# Fitting a nanobody to an EthD domain

The target is an EthD domain-containing protein from Chloroflexota bacteria. The site of interest is a largely hydrophobic patch where helices meet strands, bordered by a loop with backbone available for hydrogen bonding.

Target sequence, possibly one domain of the full protein: MIKTIALAHRKPGLTREEYSKYWLETHAPLAARLIPYVKRYVQNHFVEVPGMEYEGDGIVEMWYDDIQSWQKSRDVVMSNKELAMDAANFVKMKAGNFWVVEEHVILDKMNKK

Starting nanobody: AVQLQASGGGFVQPGGSLRLSCAASGFTVNDYSMGWFRQAPGKEREFVSSIGPKSDVTNYADSVKGRFTISRDNSKNTVYLQMNSLRAEDTATYYCAKGFFFLFSLNVDYWGQGTQVTVSS

The two are predicted to dock like this:
């Protein structure tokens, strides 16, 4: 399995609340329907913590079986007008801020039973 | 070898127009996402526009929507940026980029040489 990670920046003029609501309620169902070959799709909405300053406004994670599955997904997504137009409603477009990674779980105590 | 040659910059008065060209060699522009970025002195390089492979899916920064148009001519292996209604804040070095677009980001493989655009009275 491989994972993709992207750091998103909110569109100028949106509050963080407006950005998070649009991402979760409007964009997420669209992305889940239109992005092929994804095995798991997770949105990480940044939480305000006093004294913490964040780069960007959220992180999206997607899991694929392998690099080839991700490359097929990438080719479909980068040609999809509906996804591109919807993303423009709530994110600022940037270069970089995207990674393909190999995930290594070192500790997992979430399933105690 | 991959090369991107940007041209068409210059001096123009506010309200004027320029057309930038990005001639590519070593790859087929229609197979990749192509984009324009700009950098003013003392500022970070910022996204201007992109065009996706094969389908003409386009994206624009909010600051240029309705004024700039990205296009592709596959017979010339060239990407263009038509810039209309130019403003002083459009003054920057403009860079052509080759890459792929995925998840809110253009992932650049190659940067072209910059071309200077200066908008002044």
């Amino acid at each position: 399995m491989i994972k993709t990670i992207a750091l998103a920046h909110r569109k100028p003029g949106l509050t963080r609340e407006e950005y998070s609501k649009y991402w979760l309620e409007t964009h997420a169902p669209l992305a889940a329907r239109l992005i092929p070959y994804v095995k798991r799709y997770v949105q990480n909405h940044f939480v305000e913590v006093p004294g913490m300053e964040y780069e960007g406004d959220g992180i999206v994670e997607m899991w694929y079986d392998d690099i080839q599955s991700w490359q097929k997904s990438r080719d479909v997504v980068m040609s999809n007008k509906e996804l591109a137009m919807d993303a423009a409603n709530f994110v600022k477009m940037k270069a970089g801020n995207f990674w393909v990674v190999e995930e290594h779980v070192i500790l997992d105590k979430m399933n105690k039973k | 070898a991959v090369q991107l040659q940007a041209s068409g910059g210059g001096f123009v008065q506010p309200g004027g127009s320029l057309r930038l060209s990005c001639a590519a060699s070593g790859f087929t522009v229609n197979d990749y996402s192509m984009g324009w970025f700009r950098q003013a002195p003392g500022k970070e390089r910022e996204f201007v526009s992109s065009i996706g492979p094969k389908s003409d899916v386009t994206n624009y920064a909010d600051s240029v929507k309705g004024r700039f148009t990205i296009s592709r001519d596959n017979s010339k292996n060239t990407v263009y940026l038509q810039m209309n209604s130019l403003r002083a804040e459009d003054t920057a070095t403009y860079y052509c980029a080759k890459g792929f677009f995925f998840l809110f980001s253009l992932n650049v493989d190659y940067w072209g040489q910059g071309t200077q655009v200066t908008v002044s009275s």

Nothing here is measured: both the structures and the effects of each swap are computed. Residues are numbered sequentially along each chain, not by an antibody scheme.

The nanobody makes most of its contacts through its third binding loop, CDR3, where Phe100, Phe101, Phe102, Leu103 and Phe104 form a hydrophobic run. CDR2 lies beside target Met78, Ser79 and Lys81. Each candidate is built from and compared with the parent sequence, meaning the best design so far.

## CDR3 and its neighboring loops

The first candidate carries glycine in place of Asp31, aspartate in place of Ser33 and tyrosine in place of Phe102. Predicted affinity is essentially unchanged, so the parent sequence stays. In CDR1, Gly31 has no steady partner, while Asp33 forms a salt bridge with target Lys81. In CDR3, Tyr102 keeps the old ring's packing and adds a hydrogen bond to target Tyr64. The new polar contacts may only repay the cost of shedding water, or the swaps may offset one another.

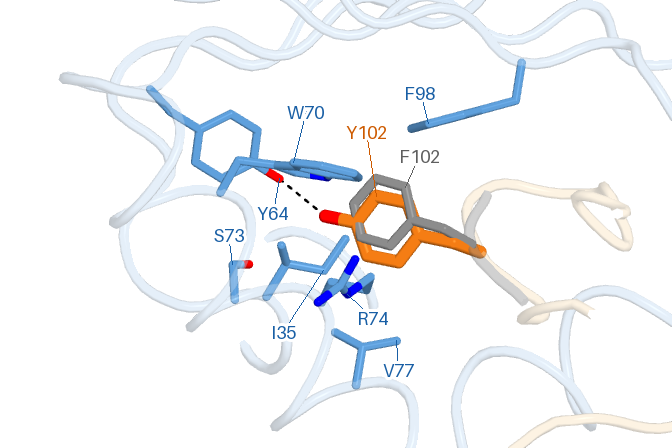
Tyrosine (orange) in place of Phe102 (gray), with target residues including Tyr64, Trp70 and Phe98 in blue. Here and below, any dashes link polar atoms that lie close in one sampled model; the text counts only contacts that most of the models share.

Next come histidine in place of Val57, glutamate in place of Phe100 and tyrosine in place of Leu106. The calculation disfavors the combination. In the parent sequence, Val57 rests on target Lys81, Phe100 on target Trp70 and Arg74, and Leu106 pairs with the target loop's backbone. The candidate cannot be placed reliably, so its contacts are unknown and no single swap can be blamed.

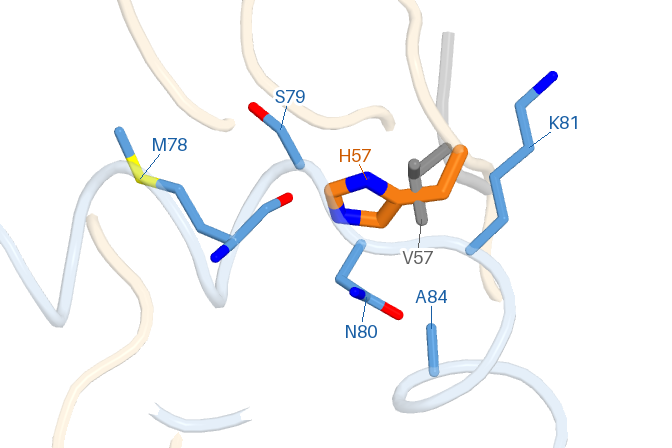
Histidine in place of Val57, overlaid on the parent pose near target Ser79 and Lys81.

With tryptophan in place of Val108, predicted affinity decreases. This CDR3 valine only grazes target Ala95, and the candidate has no dependable pose. There may be too little room for so large a ring.

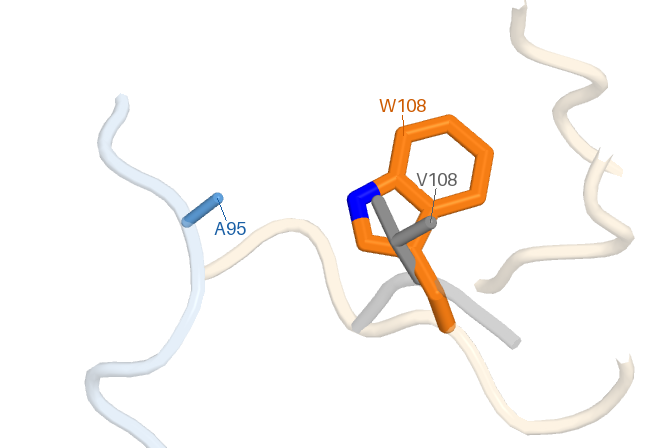
Tryptophan in place of Val108, beside target Ala95.

## CDR3 against the target's aromatic patch

With tryptophan in place of Phe102, predicted affinity increases, and this becomes the parent sequence. The larger ring keeps target Trp70, Arg74, Val77 and Phe98 as partners, extends to Met62 and Tyr64, and both touches and hydrogen-bonds to Thr4. Binder Phe100 and Phe101 also pick up target Met78. The broader coverage plausibly outweighs some packing lost by binder Leu103 and the hydrogen bond lost between binder Ser105 and target Lys94.

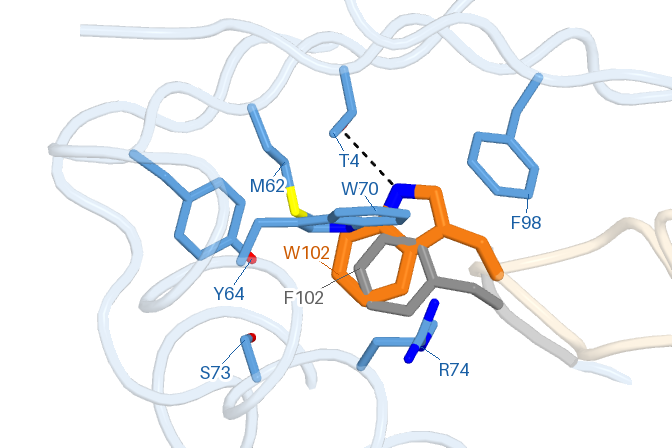
Tryptophan in place of Phe102, among target Thr4, Met62, Tyr64 and Trp70.

The following candidate has tryptophan in place of Phe100, serine in place of Phe101 and serine in place of Trp102. The result is a large predicted gain, and all three swaps carry forward. Binder Trp100 covers target Trp70, Arg74, Met78 and Phe98, as phenylalanine does in the parent sequence. Binder Ser101 gives up target Met93 and only brushes Met78, while binder Ser102 retains just target Phe98.

Nearby, binder Leu103 leaves target Met62 for the helical Val77 and Leu83, and binder Ser105 gains a hydrogen bond to target Gly96. One large ring followed by two small residues may let the loop settle better than three consecutive rings do, though the swaps' contributions cannot be separated.

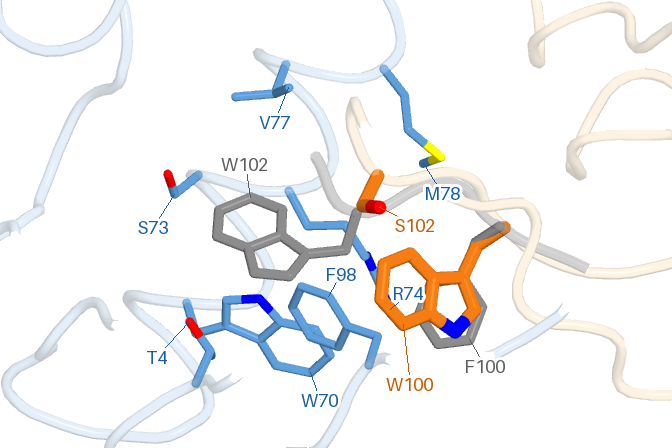
Serine in place of Trp102 and tryptophan in place of Phe100, with target Trp70, Arg74, Met78 and Phe98.

## The middle of CDR3 and the CDR2 flank

Glycine in place of Leu103 gives a predicted loss. Leucine nestles against target Val77, Leu83 and Ala87, whereas glycine hardly reaches Ala87, Val91 and Met93. Binder Phe104 finds extra packing but loses its backbone hydrogen bond to target Lys94. Removing the side chain probably leaves hydrophobic surface uncovered and loosens the loop.

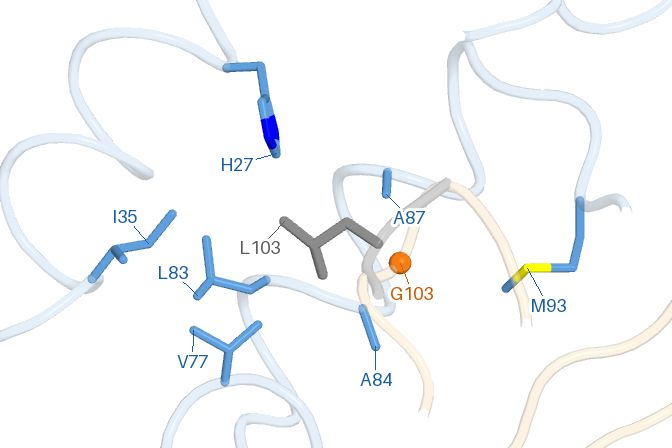
Glycine in place of Leu103, near target Val77, Leu83 and Ala87.

Arginine in place of Phe104 is strongly disfavored by the calculation. The phenylalanine sits among target Ala8, Trp23, Val60 and Val91, and with arginine no trustworthy arrangement emerges. These nonpolar neighbors likely offer nothing to compensate for burying a positive charge.

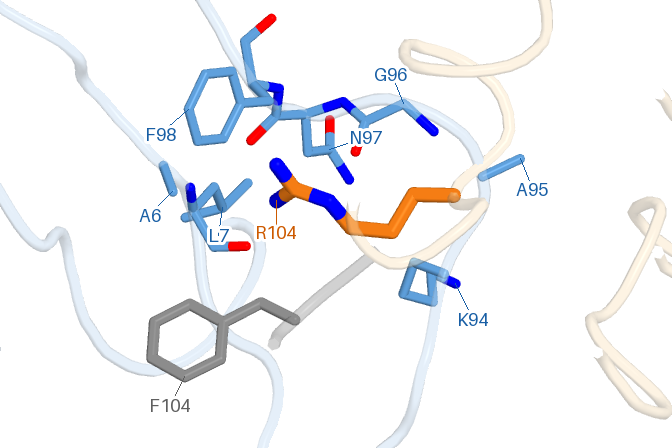
Arginine in place of Phe104, overlaid on the parent pose near target Ala6, Lys94 and Phe98.

Another candidate combines asparagine in place of Ser55, isoleucine in place of Leu103 and leucine in place of Phe104. The modelled interface deteriorates sharply. Binder Asn55 gains a hydrogen bond to the backbone of target Ser79, and binder Ile103 trades target Ala87 for His27 and Ile35. Binder Leu104 keeps target Ala8 and Val60 but loses Trp23, Val91 and the backbone bond to Lys94. Leucine may underfill the ring's space, although it is not tested alone.

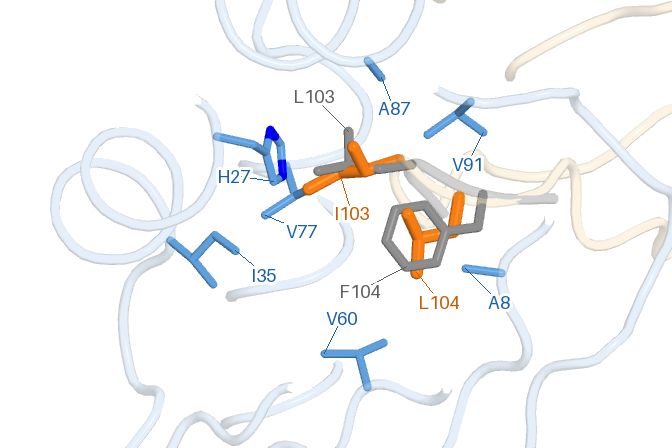
Leucine in place of Phe104 and isoleucine in place of Leu103, with target Ala8, His27 and Val60.

With phenylalanine in place of Trp100, isoleucine in place of Leu103 and glycine in place of Asn107, predicted affinity is much lower. Binder Trp100 and Asn107 both lean on target Phe98 in the parent sequence. Shrinking both could remove support for the loop, but the candidate's placement is too uncertain to check this.

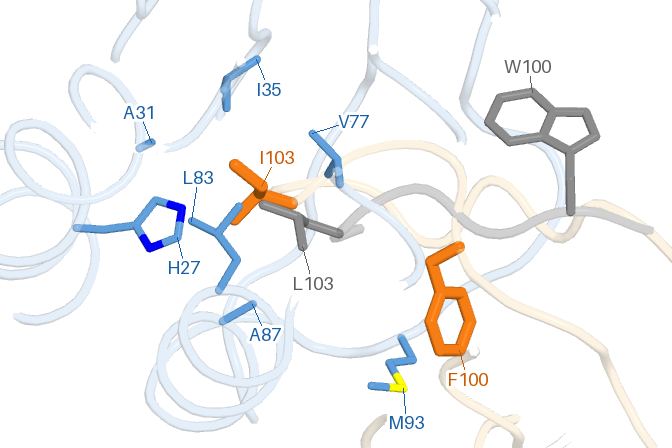
Isoleucine in place of Leu103 and phenylalanine in place of Trp100, with target His27, Val77 and Leu83.

Isoleucine in place of Pro53, asparagine in place of Val57 and tyrosine in place of Asn107 together bring a large predicted loss. The original CDR2 residues cover target Met78, Ser79 and Lys81, while binder Asn107 touches target Phe98. Two parts of the interface change at once, and without a credible pose the cause stays open.

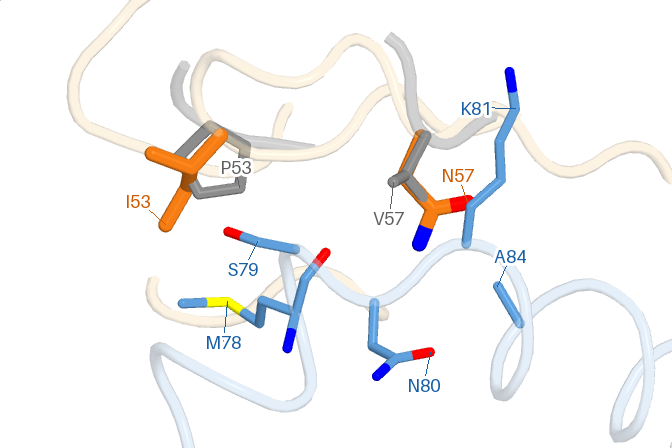
Asparagine in place of Val57 and isoleucine in place of Pro53, overlaid on the parent pose near target Met78, Ser79 and Lys81.

The next set is glutamine in place of Ser55, aspartate in place of Leu103 and histidine in place of Asn107. Predicted affinity decreases steeply. Binder Gln55 stays marginal, and His107 still meets target Phe98. Binder Asp103 exchanges leucine's hydrophobic packing for a hydrogen bond to target His27, while binder Phe104 and Ser105 lose hydrogen bonds to the target loop. A charge in nonpolar surroundings is the likeliest cause, though it is not isolated.

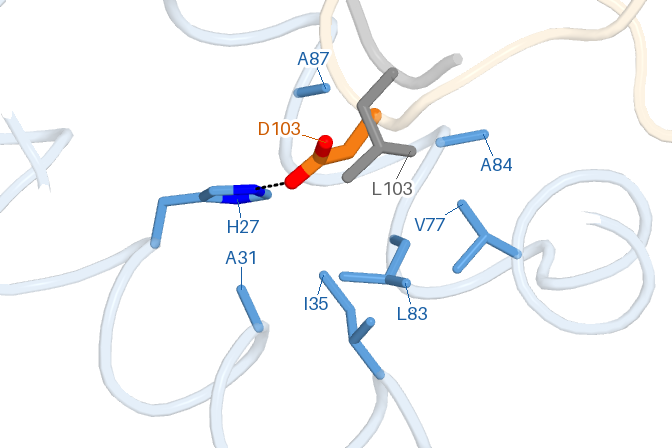
Aspartate in place of Leu103, near target His27, Val77 and Leu83.

## Where CDR3 pairs with the target's loop

With histidine in place of Leu106, the modelled interface deteriorates greatly. Both residues make the same backbone-to-backbone hydrogen bonds with target Lys94 and Gly96, so the contacts do not explain the difference.

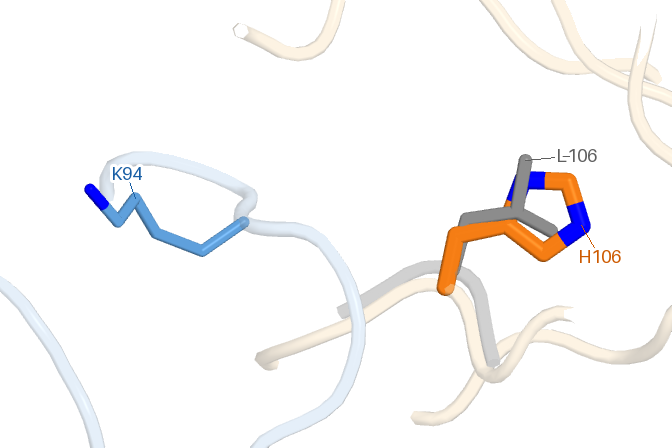
Histidine in place of Leu106, beside target Lys94.

With phenylalanine in place of Leu106, the modelled interface improves, and the swap joins the parent sequence. The backbone pairing again persists. Binder Phe104 gains target Phe90 but loses its hydrogen bond to Lys94, and the binder's framework Trp111 leaves target Ala95. The contrast with histidine suggests that position 106 suits a large hydrophobic side chain, perhaps because it helps shape the loop.

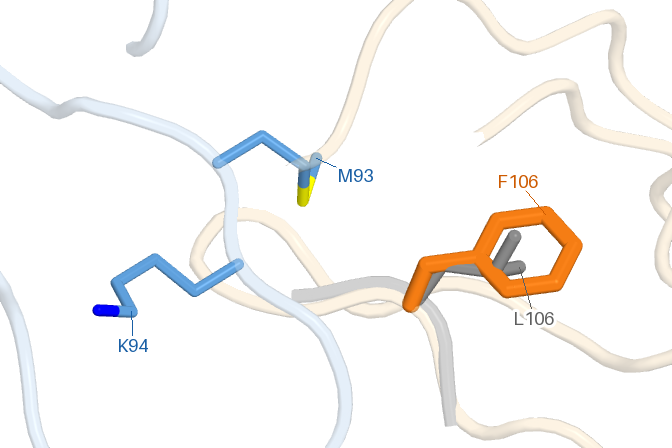
Phenylalanine in place of Leu106, beside target Met93 and Lys94.

## The rim and the hydrophobic center

Predicted affinity is lower with isoleucine in place of Pro53. Either residue touches target Met78. Binder Ser55 and Asn107 gain packing, but Leu103 loses target Ala87. Proline's rigid ring may hold CDR2 in a shape that helps seat the nanobody.

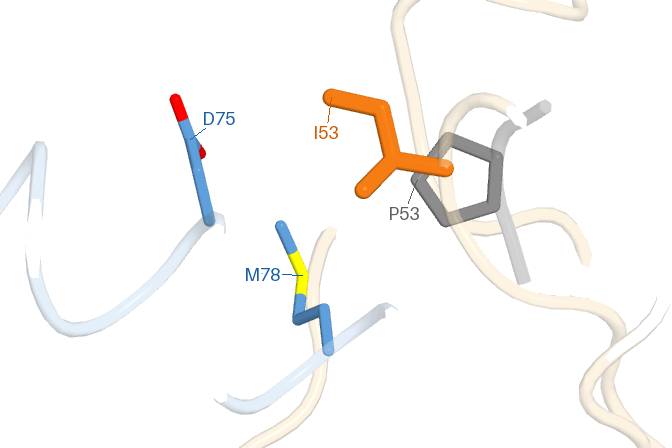
Isoleucine in place of Pro53, near target Asp75 and Met78.

A further candidate has aspartate in place of Asn59, proline in place of Phe104 and lysine in place of Ser105. The calculation disfavors it heavily and finds no convincing pose. In the parent sequence, Asn59 only skims target Met93, Phe104 fills the hydrophobic center, and Ser105 bonds to the backbone of target Gly96. Losing the ring while constraining the backbone with proline could be costly, but the two new charges may also contribute.

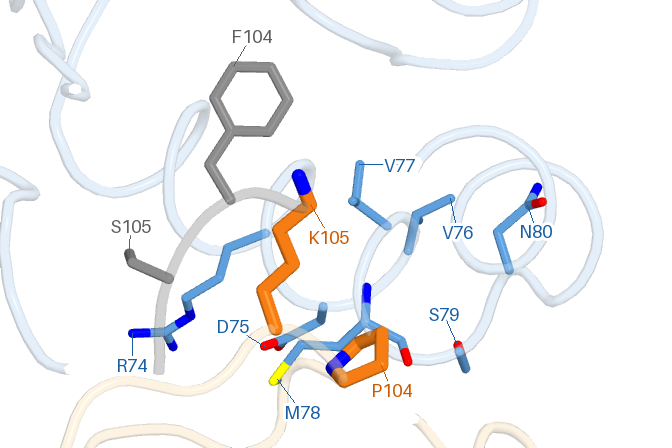
Proline in place of Phe104 and lysine in place of Ser105, overlaid on the parent pose with target Arg74 through Asn80.

Aspartate in place of Val57 produces a predicted loss. Valine lies against target Ser79 and Lys81; aspartate keeps only Lys81 and forms no salt bridge with it. An opposite charge nearby apparently does not make up for valine's packing.

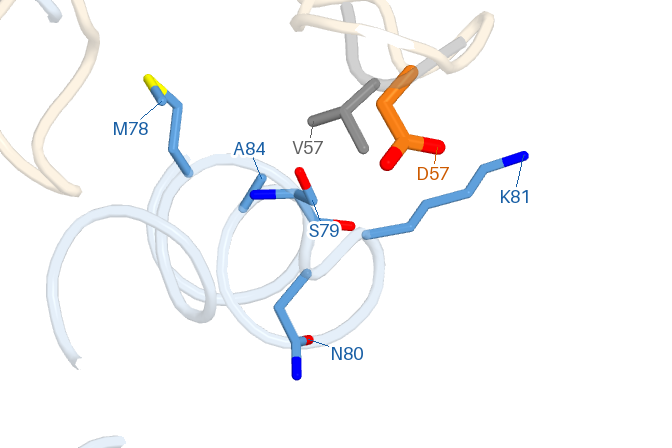
Aspartate in place of Val57, near target Ser79 and Lys81.

Isoleucine in place of Leu103, this time alone, leaves predicted affinity about level, and leucine is retained. The side chain keeps target Val77 and exchanges Leu83 and Ala87 for His27. The position seems to accept either hydrophobic shape, which suggests that the earlier candidates containing this swap suffer mainly from their other changes.

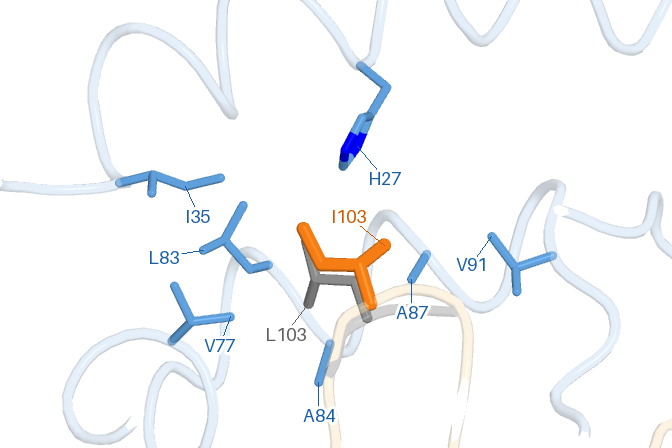
Isoleucine in place of Leu103, among target His27, Val77, Leu83 and Ala87.

In CDR1, isoleucine in place of Ser33 is disfavored by the calculation. It turns a glancing contact with target Met78 into real packing, and binder Phe106 and Asn107 gain contacts too. However, binder Val57 loses target Ser79 and binder Leu103 loses target Ala87. Extra bulk at the rim may nudge the other loops out of position.

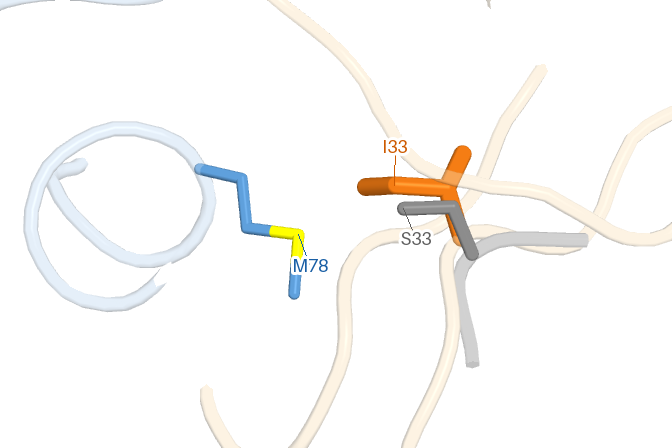
Isoleucine in place of Ser33, beside target Met78.

## The whole interface

The best design overall has tryptophan in place of Phe100, serine in place of both Phe101 and Phe102, and phenylalanine in place of Leu106. Its interface is modelled with confidence, and its predicted affinity is much higher than the starting nanobody's.

Final sequence: AVQLQASGGGFVQPGGSLRLSCAASGFTVNDYSMGWFRQAPGKEREFVSSIGPKSDVTNYADSVKGRFTISRDNSKNTVYLQMNSLRAEDTATYYCAKGWSSLFSFNVDYWGQGTQVTVSS

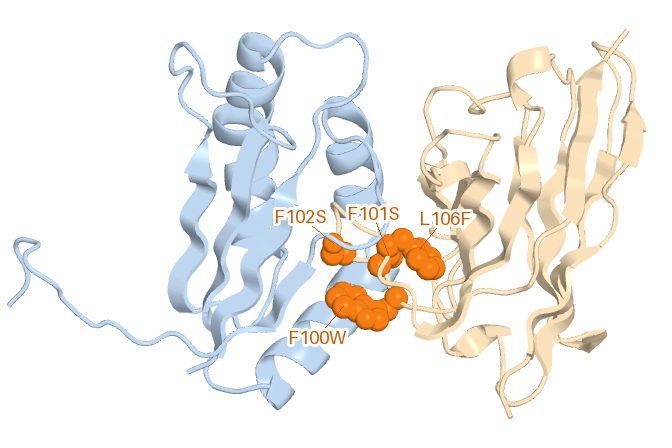
The final complex, with the target pale blue, the binder pale orange and side chains that differ from the start as orange spheres.

Against this target, the predictions favor a CDR3 with a few well-placed hydrophobic anchors. These are a large aromatic at 100 against target Trp70, Arg74, Met78 and Phe98, leucine or isoleucine at 103 against the helices, and phenylalanine at 104 among target Ala8, Trp23, Val60, Phe90 and Val91. Serines at binder positions 101 and 102 are favored in company with Trp100.

Binder Ser105 and the backbone of position 106 supply hydrogen bonds to the target loop, with phenylalanine the preferred side chain at 106. At the binder's rim, the predictions favor keeping Ser33 small, Pro53 rigid and Val57 nonpolar, while framework Phe37 and Phe47 rest on target Ala95 and Met93.

The calculation argues against charging or stripping the anchors, against histidine at 106, and against added bulk at 33 or 108. An extra contact does not ensure a predicted gain, so each swap is best judged by how the whole interface settles around it.